# Designing a minibinder against ClpS

The target is the ATP-dependent Clp protease adapter protein ClpS from Alkalispirochaeta, and the binder is a 92-residue minibinder.

Target sequence: MGRTESPDRAVDRAIRELVQEPKRYRVILHNDNYTTMDFVVEVLRLVFHKSPVESHAIMMKIHKTGQGIVGVYSYDIAATRAARTRSLAKEGGYPLKCTIEEVS

Starting binder: SEGLELTEEQIDVLARFYKRYPEYGLAYAIRQLKAAGVSGRALARLVKRLIRDMGKEEFKRKFSAFIEYFGIPDELLDPDADLDALAAAFAR

The two are predicted to dock like this:
Amino acid sequence: MGRTESPDRAVDRAIRELVQEPKRYRVILHNDNYTTMDFVVEVLRLVFHKSPVESHAIMMKIHKTGQGIVGVYSYDIAATRAARTRSLAKEGGYPLKCTIEEVS
Amino acid sequence: SEGLELTEEQIDVLARFYKRYPEYGLAYAIRQLKAAGVSGRALARLVKRLIRDMGKEEFKRKFSAFIEYFGIPDELLDPDADLDALAAAFAR
């Protein structure tokens, strides 16, 4: 079985893959019974830079359908904004769930 | 601990690429190279090369998500910052 790769070839392959088409990630906020609508709007405004109108629309979609896509970003932006959202939720005492997933 | 080095050619390729295409995700790149066995010091050398090529202020503007992702203190973005201290930021 030829799955074991020399360390040098693994690094070269990793570099080749990094310069290919970048993966995109969607950020998803999930509904729950304890996070306030105002807090969700605040996160959308402060972390995701949504307008007041967009923030309210996304918040309502999360409330009505159980989750909502906040945006699609590079890995760095998606992961960083999701982490910031989780940190703000923890500080505020909210169980708000924020996930990222690769766009296929 | 120890790990693989990056050759000057590999650093040149990566630095030119991410300078031109910062949207491709430097934090993602650091994670993938680390998973392939590249040492933290080698990764820090790549980052310092980008900072030297662009200057600190342009680097901060173009790679703000990367900086936040690893929680890199501002003083570690100086071109003469301690290499091992910067490398430690990638241990996350």
């Amino acid at each position: 079985m030829g799955r074991t790769e020399s360390p040098d070839r693994a690094v070269d392959r990793a570099i080749r893959e990094l310069v290919q088409e970048p993966k995109r990630y969607r950020v998803i906020l999930h509904n729950d019974n304890y996070t306030t609508m105002d807090f969700v709007v605040e996160v959308l405004r402060l972390v995701f830079h949504k307008s007041p109108v967009e923030s309210h629309a996304i918040m309502m979609k999360i409330h009505k359908t159980g989750q909502g896509i906040v945006g699609v970003y590079s890995y760095d932006i998606a992961a960083t904004r999701a982490a910031r959202t989780r940190s703000l939720a923890k500080e505020g005492g909210y169980p708000l769930k924020c996930t990222i997933e690769e766009v296929s | 601990s120890e790990g693989l080095e990056l050759t000057e050619e590999q650093i040149d390729v990566l630095a030119r690429f991410y300078k031109r295409y910062p949207e491709y995700g430097l934090a993602y790149a650091i994670r993938q190279l680390k998973a392939a066995g590249v040492s933290g010091r080698a990764l820090a050398r790549l980052v310092k090369r980008l900072i030297r090529d662009m200057g600190k202020e342009e680097f901060k503007r173009k790679f703000s998500a990367f900086i936040e992702y690893f929680g890199i203190p501002d003083e570690l973005l100086d071109p003469d910052a301690d290499l091992d201290a910067l490398a430690a930021a990638f241990a996350r």

The site joins a largely nonpolar helix near the target's N-terminus, including V11, I15, L18 and V19, to a following loop and a later helix bearing Y75, D76, T80 and R84. Structures and binding effects are all computed predictions, not measurements. Each variant is compared with the incumbent, the best design up to that point.

## Q32N+A65L

Binder Q32 rests against target L18, while binder A65 contacts target D76 and I77 and makes a backbone hydrogen bond to T80. Swapped into the starting design, Q32N+A65L boosts predicted binding, and the variant becomes the incumbent. N32 still meets L18, and L65 adds packing against T80. Leucine plausibly covers more of this helix, though either replacement could be responsible.

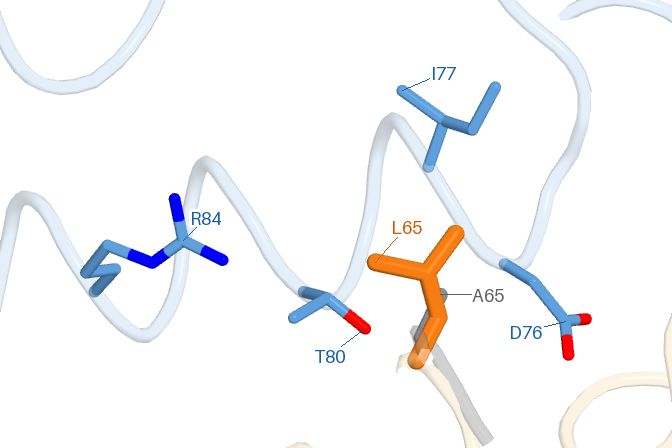
A65L beside target D76, I77, T80 and R84, with the old side chain gray, the new one orange and target residues blue. The close-ups each come from a single predicted structure, whose polar contacts are dashed; the discussion ignores those that don't recur across predictions.

## F17H+R31H

Binder F17 lies on target V19, and binder R31 on target Y75. Introducing F17H+R31H sharply decreases predicted affinity. Both histidines keep those partners, but binder Y24 loses V19 and binder L65 loses target D76. A polar imidazole may suit valine less well than a phenyl ring does.

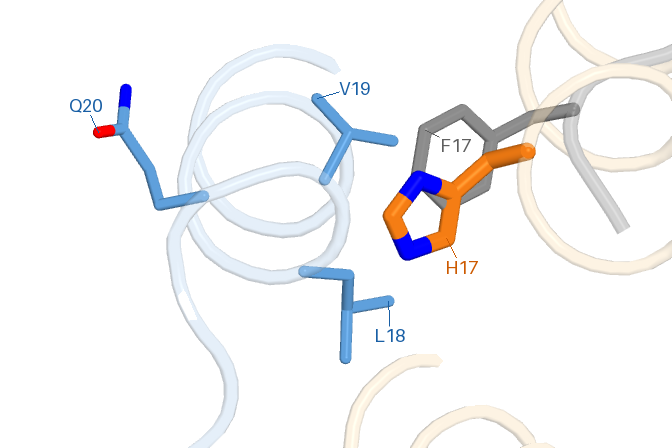
F17H with target L18, V19 and Q20.

## E2P+V13H+R31S

Binder E2 has no lasting target contact, V13 grazes target I15, and binder R31 lies on target Y75. The bottom line on E2P+V13H+R31S is improved predicted binding, and all three are carried forward. P2 stays off the interface, H13 brushes I15 and V19, and S31 only skims Y75, while binder A27 gains packing on target D76. These modest shifts do not explain the gain.

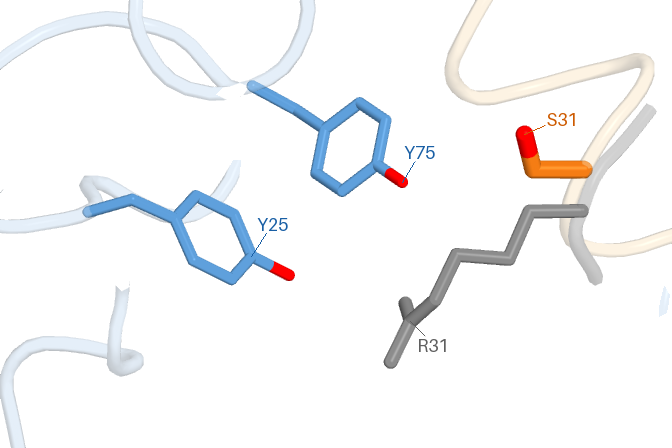
R31S with target Y25 and Y75.

## L4M+L14Q+Y18F

Binder L4 covers target P7 and V11, binder L14 meets target I15, and binder Y18 grazes target L18. For predicted binding, L4M+L14Q+Y18F is strongly detrimental. M4 keeps its partners and F18 sits closer against L18, but Q14 makes only glancing contacts and binder N32 loses L18. A polar amide beside I15 is a likely cost.

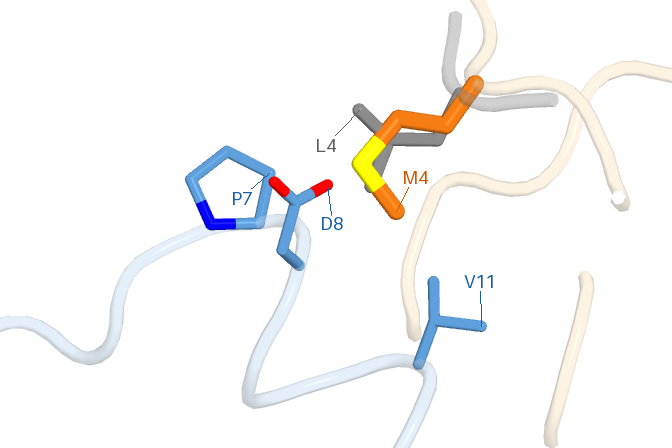
L4M with target P7, D8 and V11.

## A29V+L33M

Binder A29 and L33 both press on target L18. Swapped into the incumbent, A29V+L33M severely impairs modelled binding. Both new side chains touch L18 only lightly, and binder V38 loses target V11, although some contacts form elsewhere. The replacements remain hydrophobic, so shape is the likelier problem.

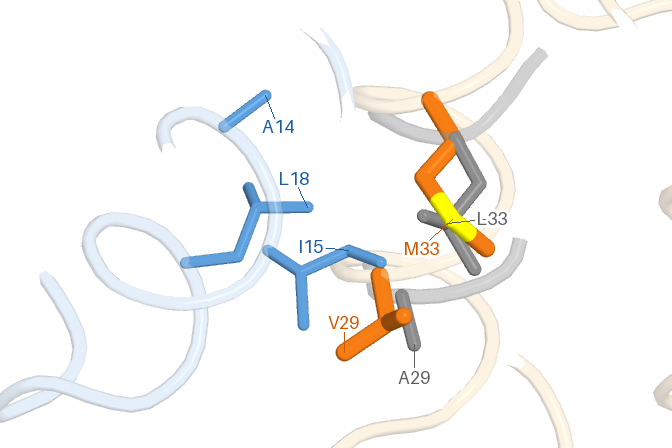
A29V and L33M with target A14, I15 and L18.

## Q10Y+L26F+Y28R

Binder Q10 hydrogen-bonds to target D12 and lies against I15. The backbones of binder L26 and Y28 bond to target D76, and the Y28 ring meets target L18 and Y75. Introducing Q10Y+L26F+Y28R greatly lowers predicted affinity, and no reliable binding pose emerges. Losing a ring that bridges both target helices is one possible cause.

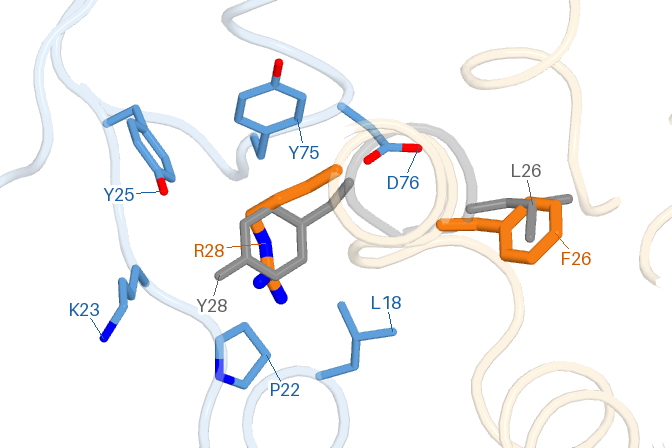
Y28R and L26F, laid onto the earlier design's pose, with target L18, Y25, Y75 and D76.

## L4M+L14N+F66V

Binder L4 and L14 cover target P7, V11 and I15, while binder F66 grazes target D76. The bottom line on L4M+L14N+F66V is much poorer predicted binding, with the complex too uncertain to interpret. A polar residue at binder position 14 again accompanies a loss, but so does L4M, so the two cannot be separated.

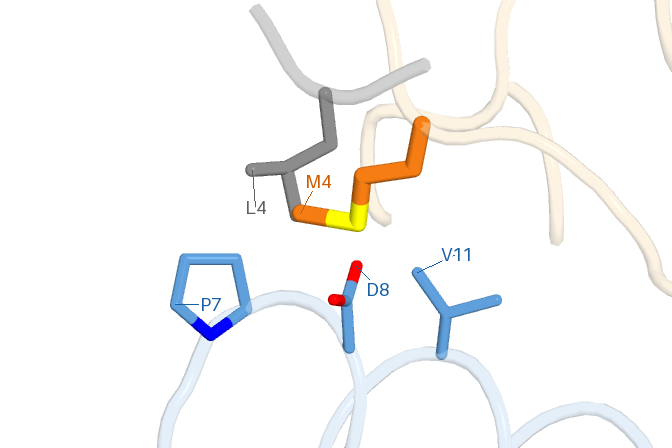
L4M with target P7, D8 and V11.

## F17E+S31A+L33F

Binder F17, S31 and L33 touch target V19, Y75 and L18 respectively, the serine only lightly. For computed binding, F17E+S31A+L33F is detrimental. A31 settles against Y75 and F33 spreads across target A14, I15 and L18, yet E17 scarcely reaches V19. Binder Y24, A27 and V38 also each lose a contact. Carboxylate is probably a poor partner for valine, and the larger F33 may displace its neighbors.

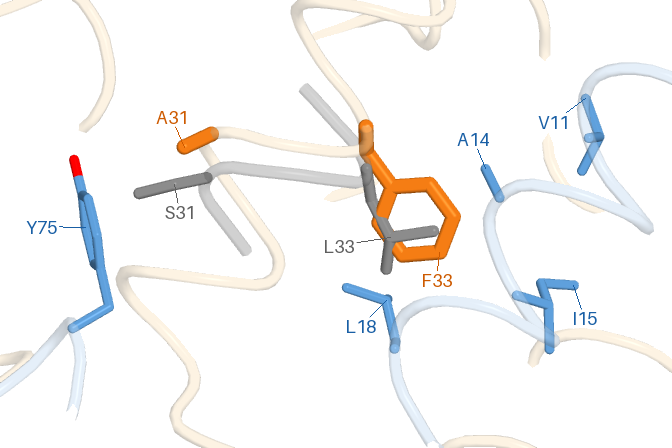
L33F and S31A with target A14, I15, L18 and Y75.

## N32Q+Y69H

Binder N32 sits against target L18, and binder Y69 lies over target A79 and A83. Swapped into the incumbent, N32Q+Y69H impairs predicted binding. The restored Q32 still meets L18, but H69 only brushes the later target helix, and binder L65 loses its backbone bond to target T80. The smaller, more polar ring may cover the two alanines less well.

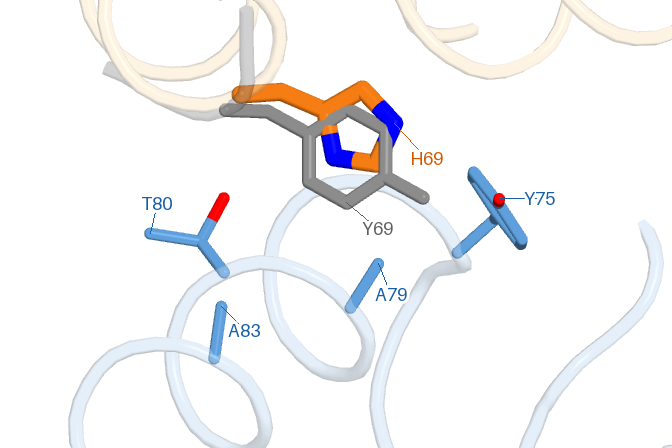
Y69H with target Y75, A79, T80 and A83.

## Y18W+Y24V+G25H

Binder Y18 grazes target L18, binder Y24 spans target V19 and P22, and binder G25 skims target D76. Introducing Y18W+Y24V+G25H decreases expected affinity steeply, leaving no dependable pose. Valine may lack tyrosine's reach, and replacing glycine could strain the loop leading into the binder's second helix.

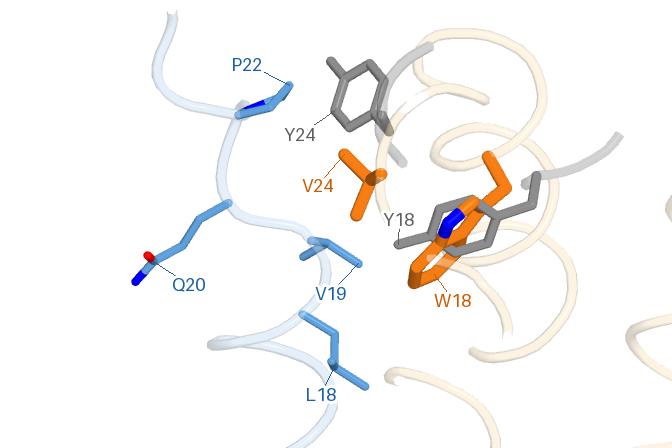
Y24V and Y18W with target L18, V19, Q20 and P22.

## Y28N+Y69E

Binder Y28 contacts target L18 and Y75, with its backbone bonded to D76, and binder Y69 covers target A79 and A83. The bottom line on Y28N+Y69E is far poorer modelled binding, and the binder cannot be placed with confidence. Trading two broad rings for smaller polar groups presumably removes much of the packing surface.

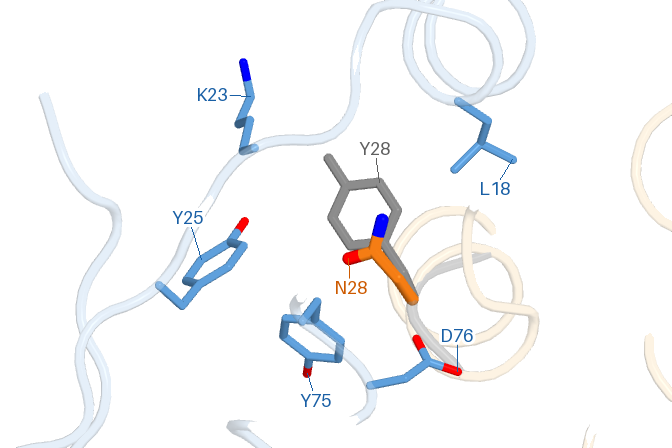
Y28N, laid onto the earlier design's pose, with target L18, Y25, Y75 and D76.

## S31H+S64P+F66A

Binder S31 skims target Y75, binder S64 has no lasting target contact, and binder F66 grazes target D76. For predicted binding, S31H+S64P+F66A is beneficial, and this variant becomes the incumbent. H31 both packs against Y75 and hydrogen-bonds to it, as an imidazole can with a phenol. Binder A27 gains Y75 too, while binder Y28 reaches target P22 and bonds to the backbone of target K23.

P64 and A66 add no contacts but could contribute through the binder's shape. The result also suggests that F17H was the liability in F17H+R31H, although the backgrounds differ.

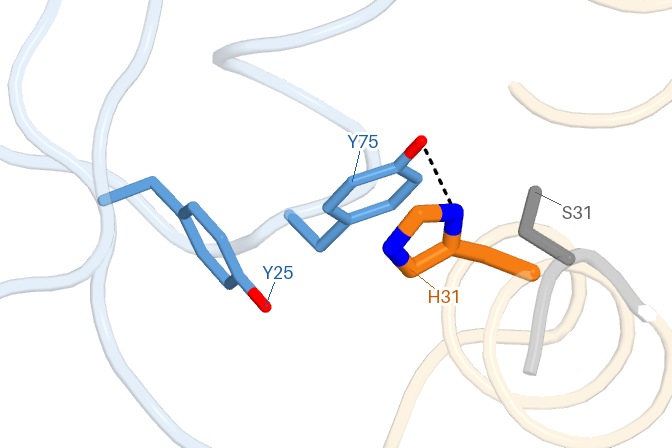
S31H with target Y25 and Y75.

## A27V+A36K+Y69W

Binder A27 nestles against target Y75 and D76, binder A36 brushes target A10, V11 and A14, and binder Y69 covers target A79 and A83. Swapped into the incumbent, A27V+A36K+Y69W badly impairs predicted binding. V27 keeps its partners, K36 packs on A14 and W69 adds target T80, but binder Y28 loses target P22, K23 and Y25. The extra bulk may shift the binder away from the target's loop.

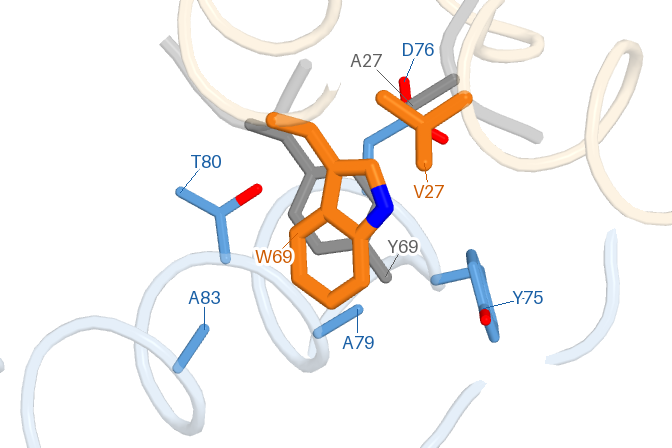
Y69W and A27V with target Y75, D76, A79, T80 and A83.

## Y18K+L33F+E68M

Binder Y18 and L33 touch target L18, the former lightly, while binder E68 lies on target T80 and forms a salt bridge with R84. Introducing Y18K+L33F+E68M greatly reduces computed affinity, and no trustworthy pose results. Methionine cannot make the salt bridge, though added charge or bulk near L18 may matter as well.

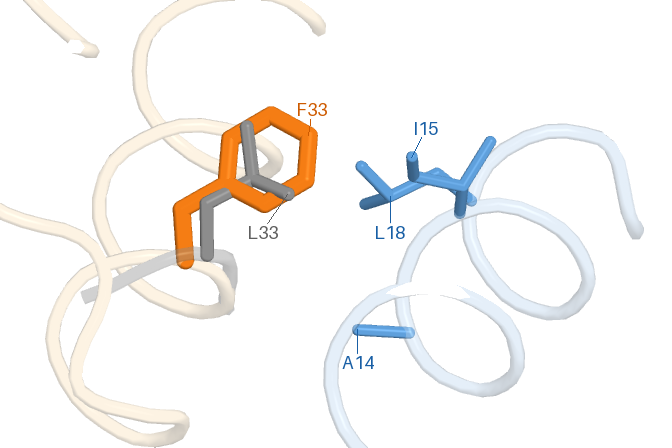
L33F, laid onto the earlier design's pose, with target A14, I15 and L18.

## A27L+E68K

Binder A27 sits against target Y75 and D76, and binder E68 pairs with target R84. The bottom line on A27L+E68K is poorer predicted binding. L27 keeps its contacts and K68 still rests on target T80, but the salt bridge disappears, as do hydrogen bonds from binder Y28 and L65. Repulsion between lysine and R84 and crowding by leucine are both plausible.

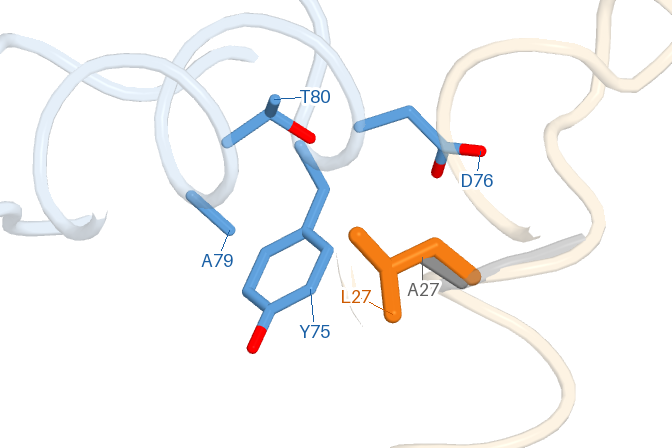
A27L with target Y75, D76, A79 and T80.

## L26F+L65F+E68I

The backbone of binder L26 bonds to target D76, binder L65 covers target D76, I77 and T80, and binder E68 pairs with target R84. For modelled binding, L26F+L65F+E68I is highly detrimental. Both phenylalanines keep the old contacts, but I68 forfeits the salt bridge. Binder A27 also loses target Y75, and binder Y28 loses target P22 and K23, suggesting a shifted fit.

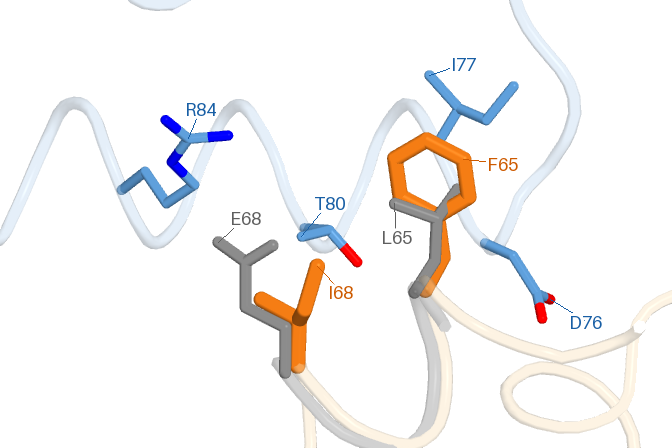
L65F and E68I with target D76, I77, T80 and R84.

## Q10T+L65V

Binder Q10 bonds to target D12 and lies on I15, while binder L65 packs around target T80 and bonds to it through the backbone. Swapped into the incumbent, Q10T+L65V greatly weakens predicted binding. Both hydrogen bonds vanish, and binder L4, A27 and Y28 each lose a contact. Threonine is probably too short to reach D12, and β-branched valine may sit awkwardly in the binder's helix.

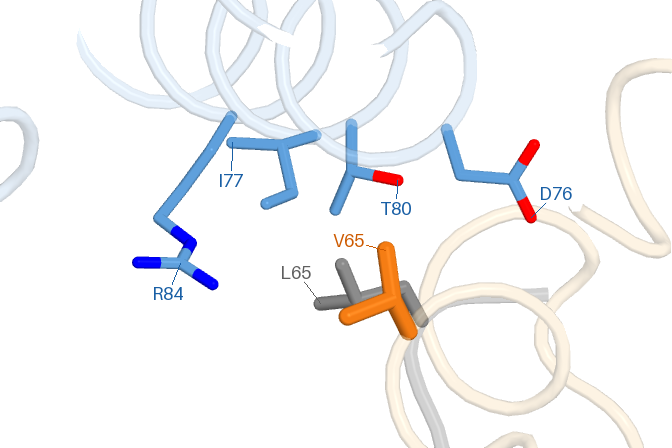
L65V with target D76, I77, T80 and R84.

## Y24F+Y28M+Y69F

Binder Y24 spans target V19 and P22, and binder Y69 covers target A79 and A83. Binder Y28 contacts target L18, P22, Y25 and Y75 and bonds to the K23 backbone. Introducing Y24F+Y28M+Y69F sharply lowers predicted affinity, with no credible pose. Methionine offers neither ring nor hydroxyl at position 28, though the other two lost hydroxyls could also count.

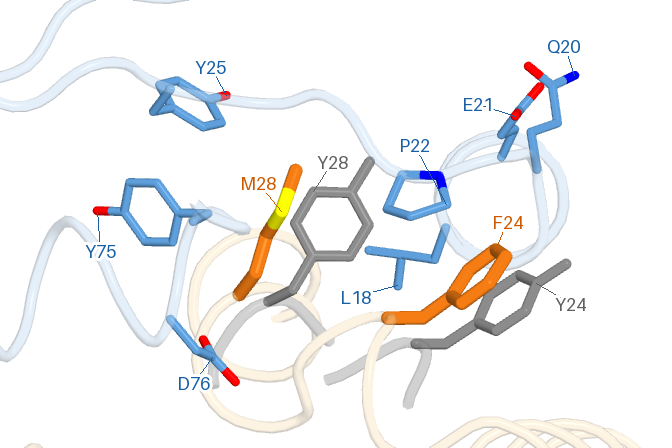
Y28M and Y24F with target L18, P22, Y25, Y75 and D76.

## Y18N+A36K

Binder Y18 grazes target L18, and binder A36 brushes target A10, V11 and A14. The bottom line on Y18N+A36K is much poorer predicted binding. N18 has no lasting target contact, while K36 packs on A14. The contacts hardly explain so large a loss; Y18 may support the binder's fold, or lysine may suit this nonpolar patch poorly.

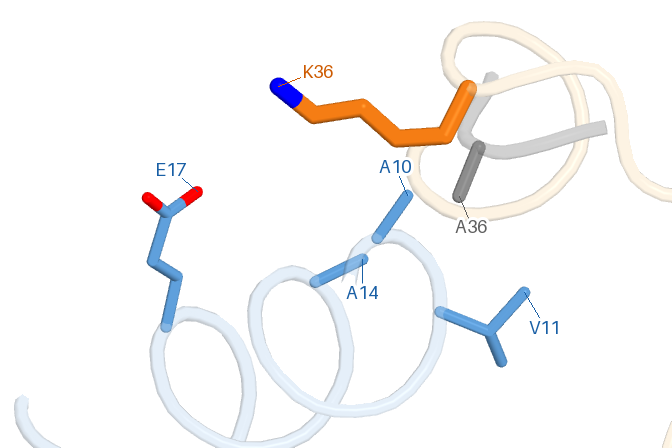
A36K with target A10, V11, A14 and E17.

## The resulting design

The best design overall is the incumbent established by S31H+S64P+F66A. It differs from the start by E2P+V13H+R31H+Q32N+S64P+A65L+F66A, has a confidently modelled interface, and is predicted to bind far better than the starting design.

Final binder: SPGLELTEEQIDHLARFYKRYPEYGLAYAIHNLKAAGVSGRALARLVKRLIRDMGKEEFKRKFPLAIEYFGIPDELLDPDADLDALAAAFAR

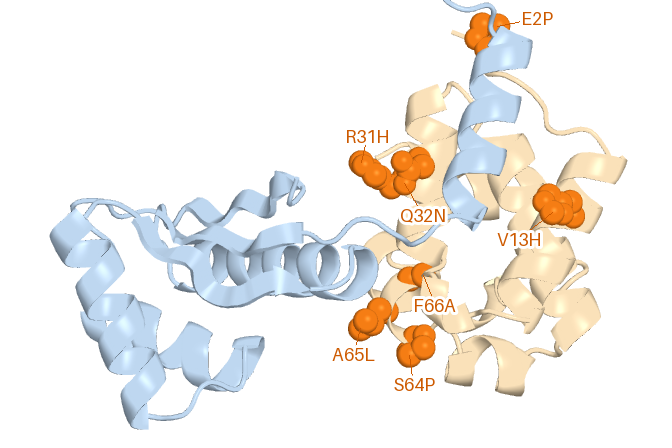
The final complex, with the target pale blue, the binder pale orange and side chains that differ from the start as orange spheres.

## What ClpS wants from a binder

Because replacements came in groups, preferences at single positions are inferences. Along the target's N-terminal helix, the predictions favor well-fitted nonpolar side chains: binder L4 and V38 at target V11, L14 at I15, F17 at V19, and A29 and L33 at L18. Binder N32 also borders L18, and binder Q10 provides an amide long enough to reach target D12.

In the center, they favor binder tyrosines at 24 and 28 against the target's loop, a small residue at 27, and histidine at 31 beside target Y75. The backbone of binder residues 26 to 28 holds target D76. Further along that target helix, they favor binder leucine at 65 over I77 and T80, glutamate at 68 opposite R84, and tyrosine at 69 over A79 and A83.

The predictions argue against polar residues at binder positions 14 and 17, extra bulk at 27, 29, 33 or 36, loss of the charge at 68, and replacement of the tyrosines at 18, 24, 28 and 69, even the lightly contacting Y18.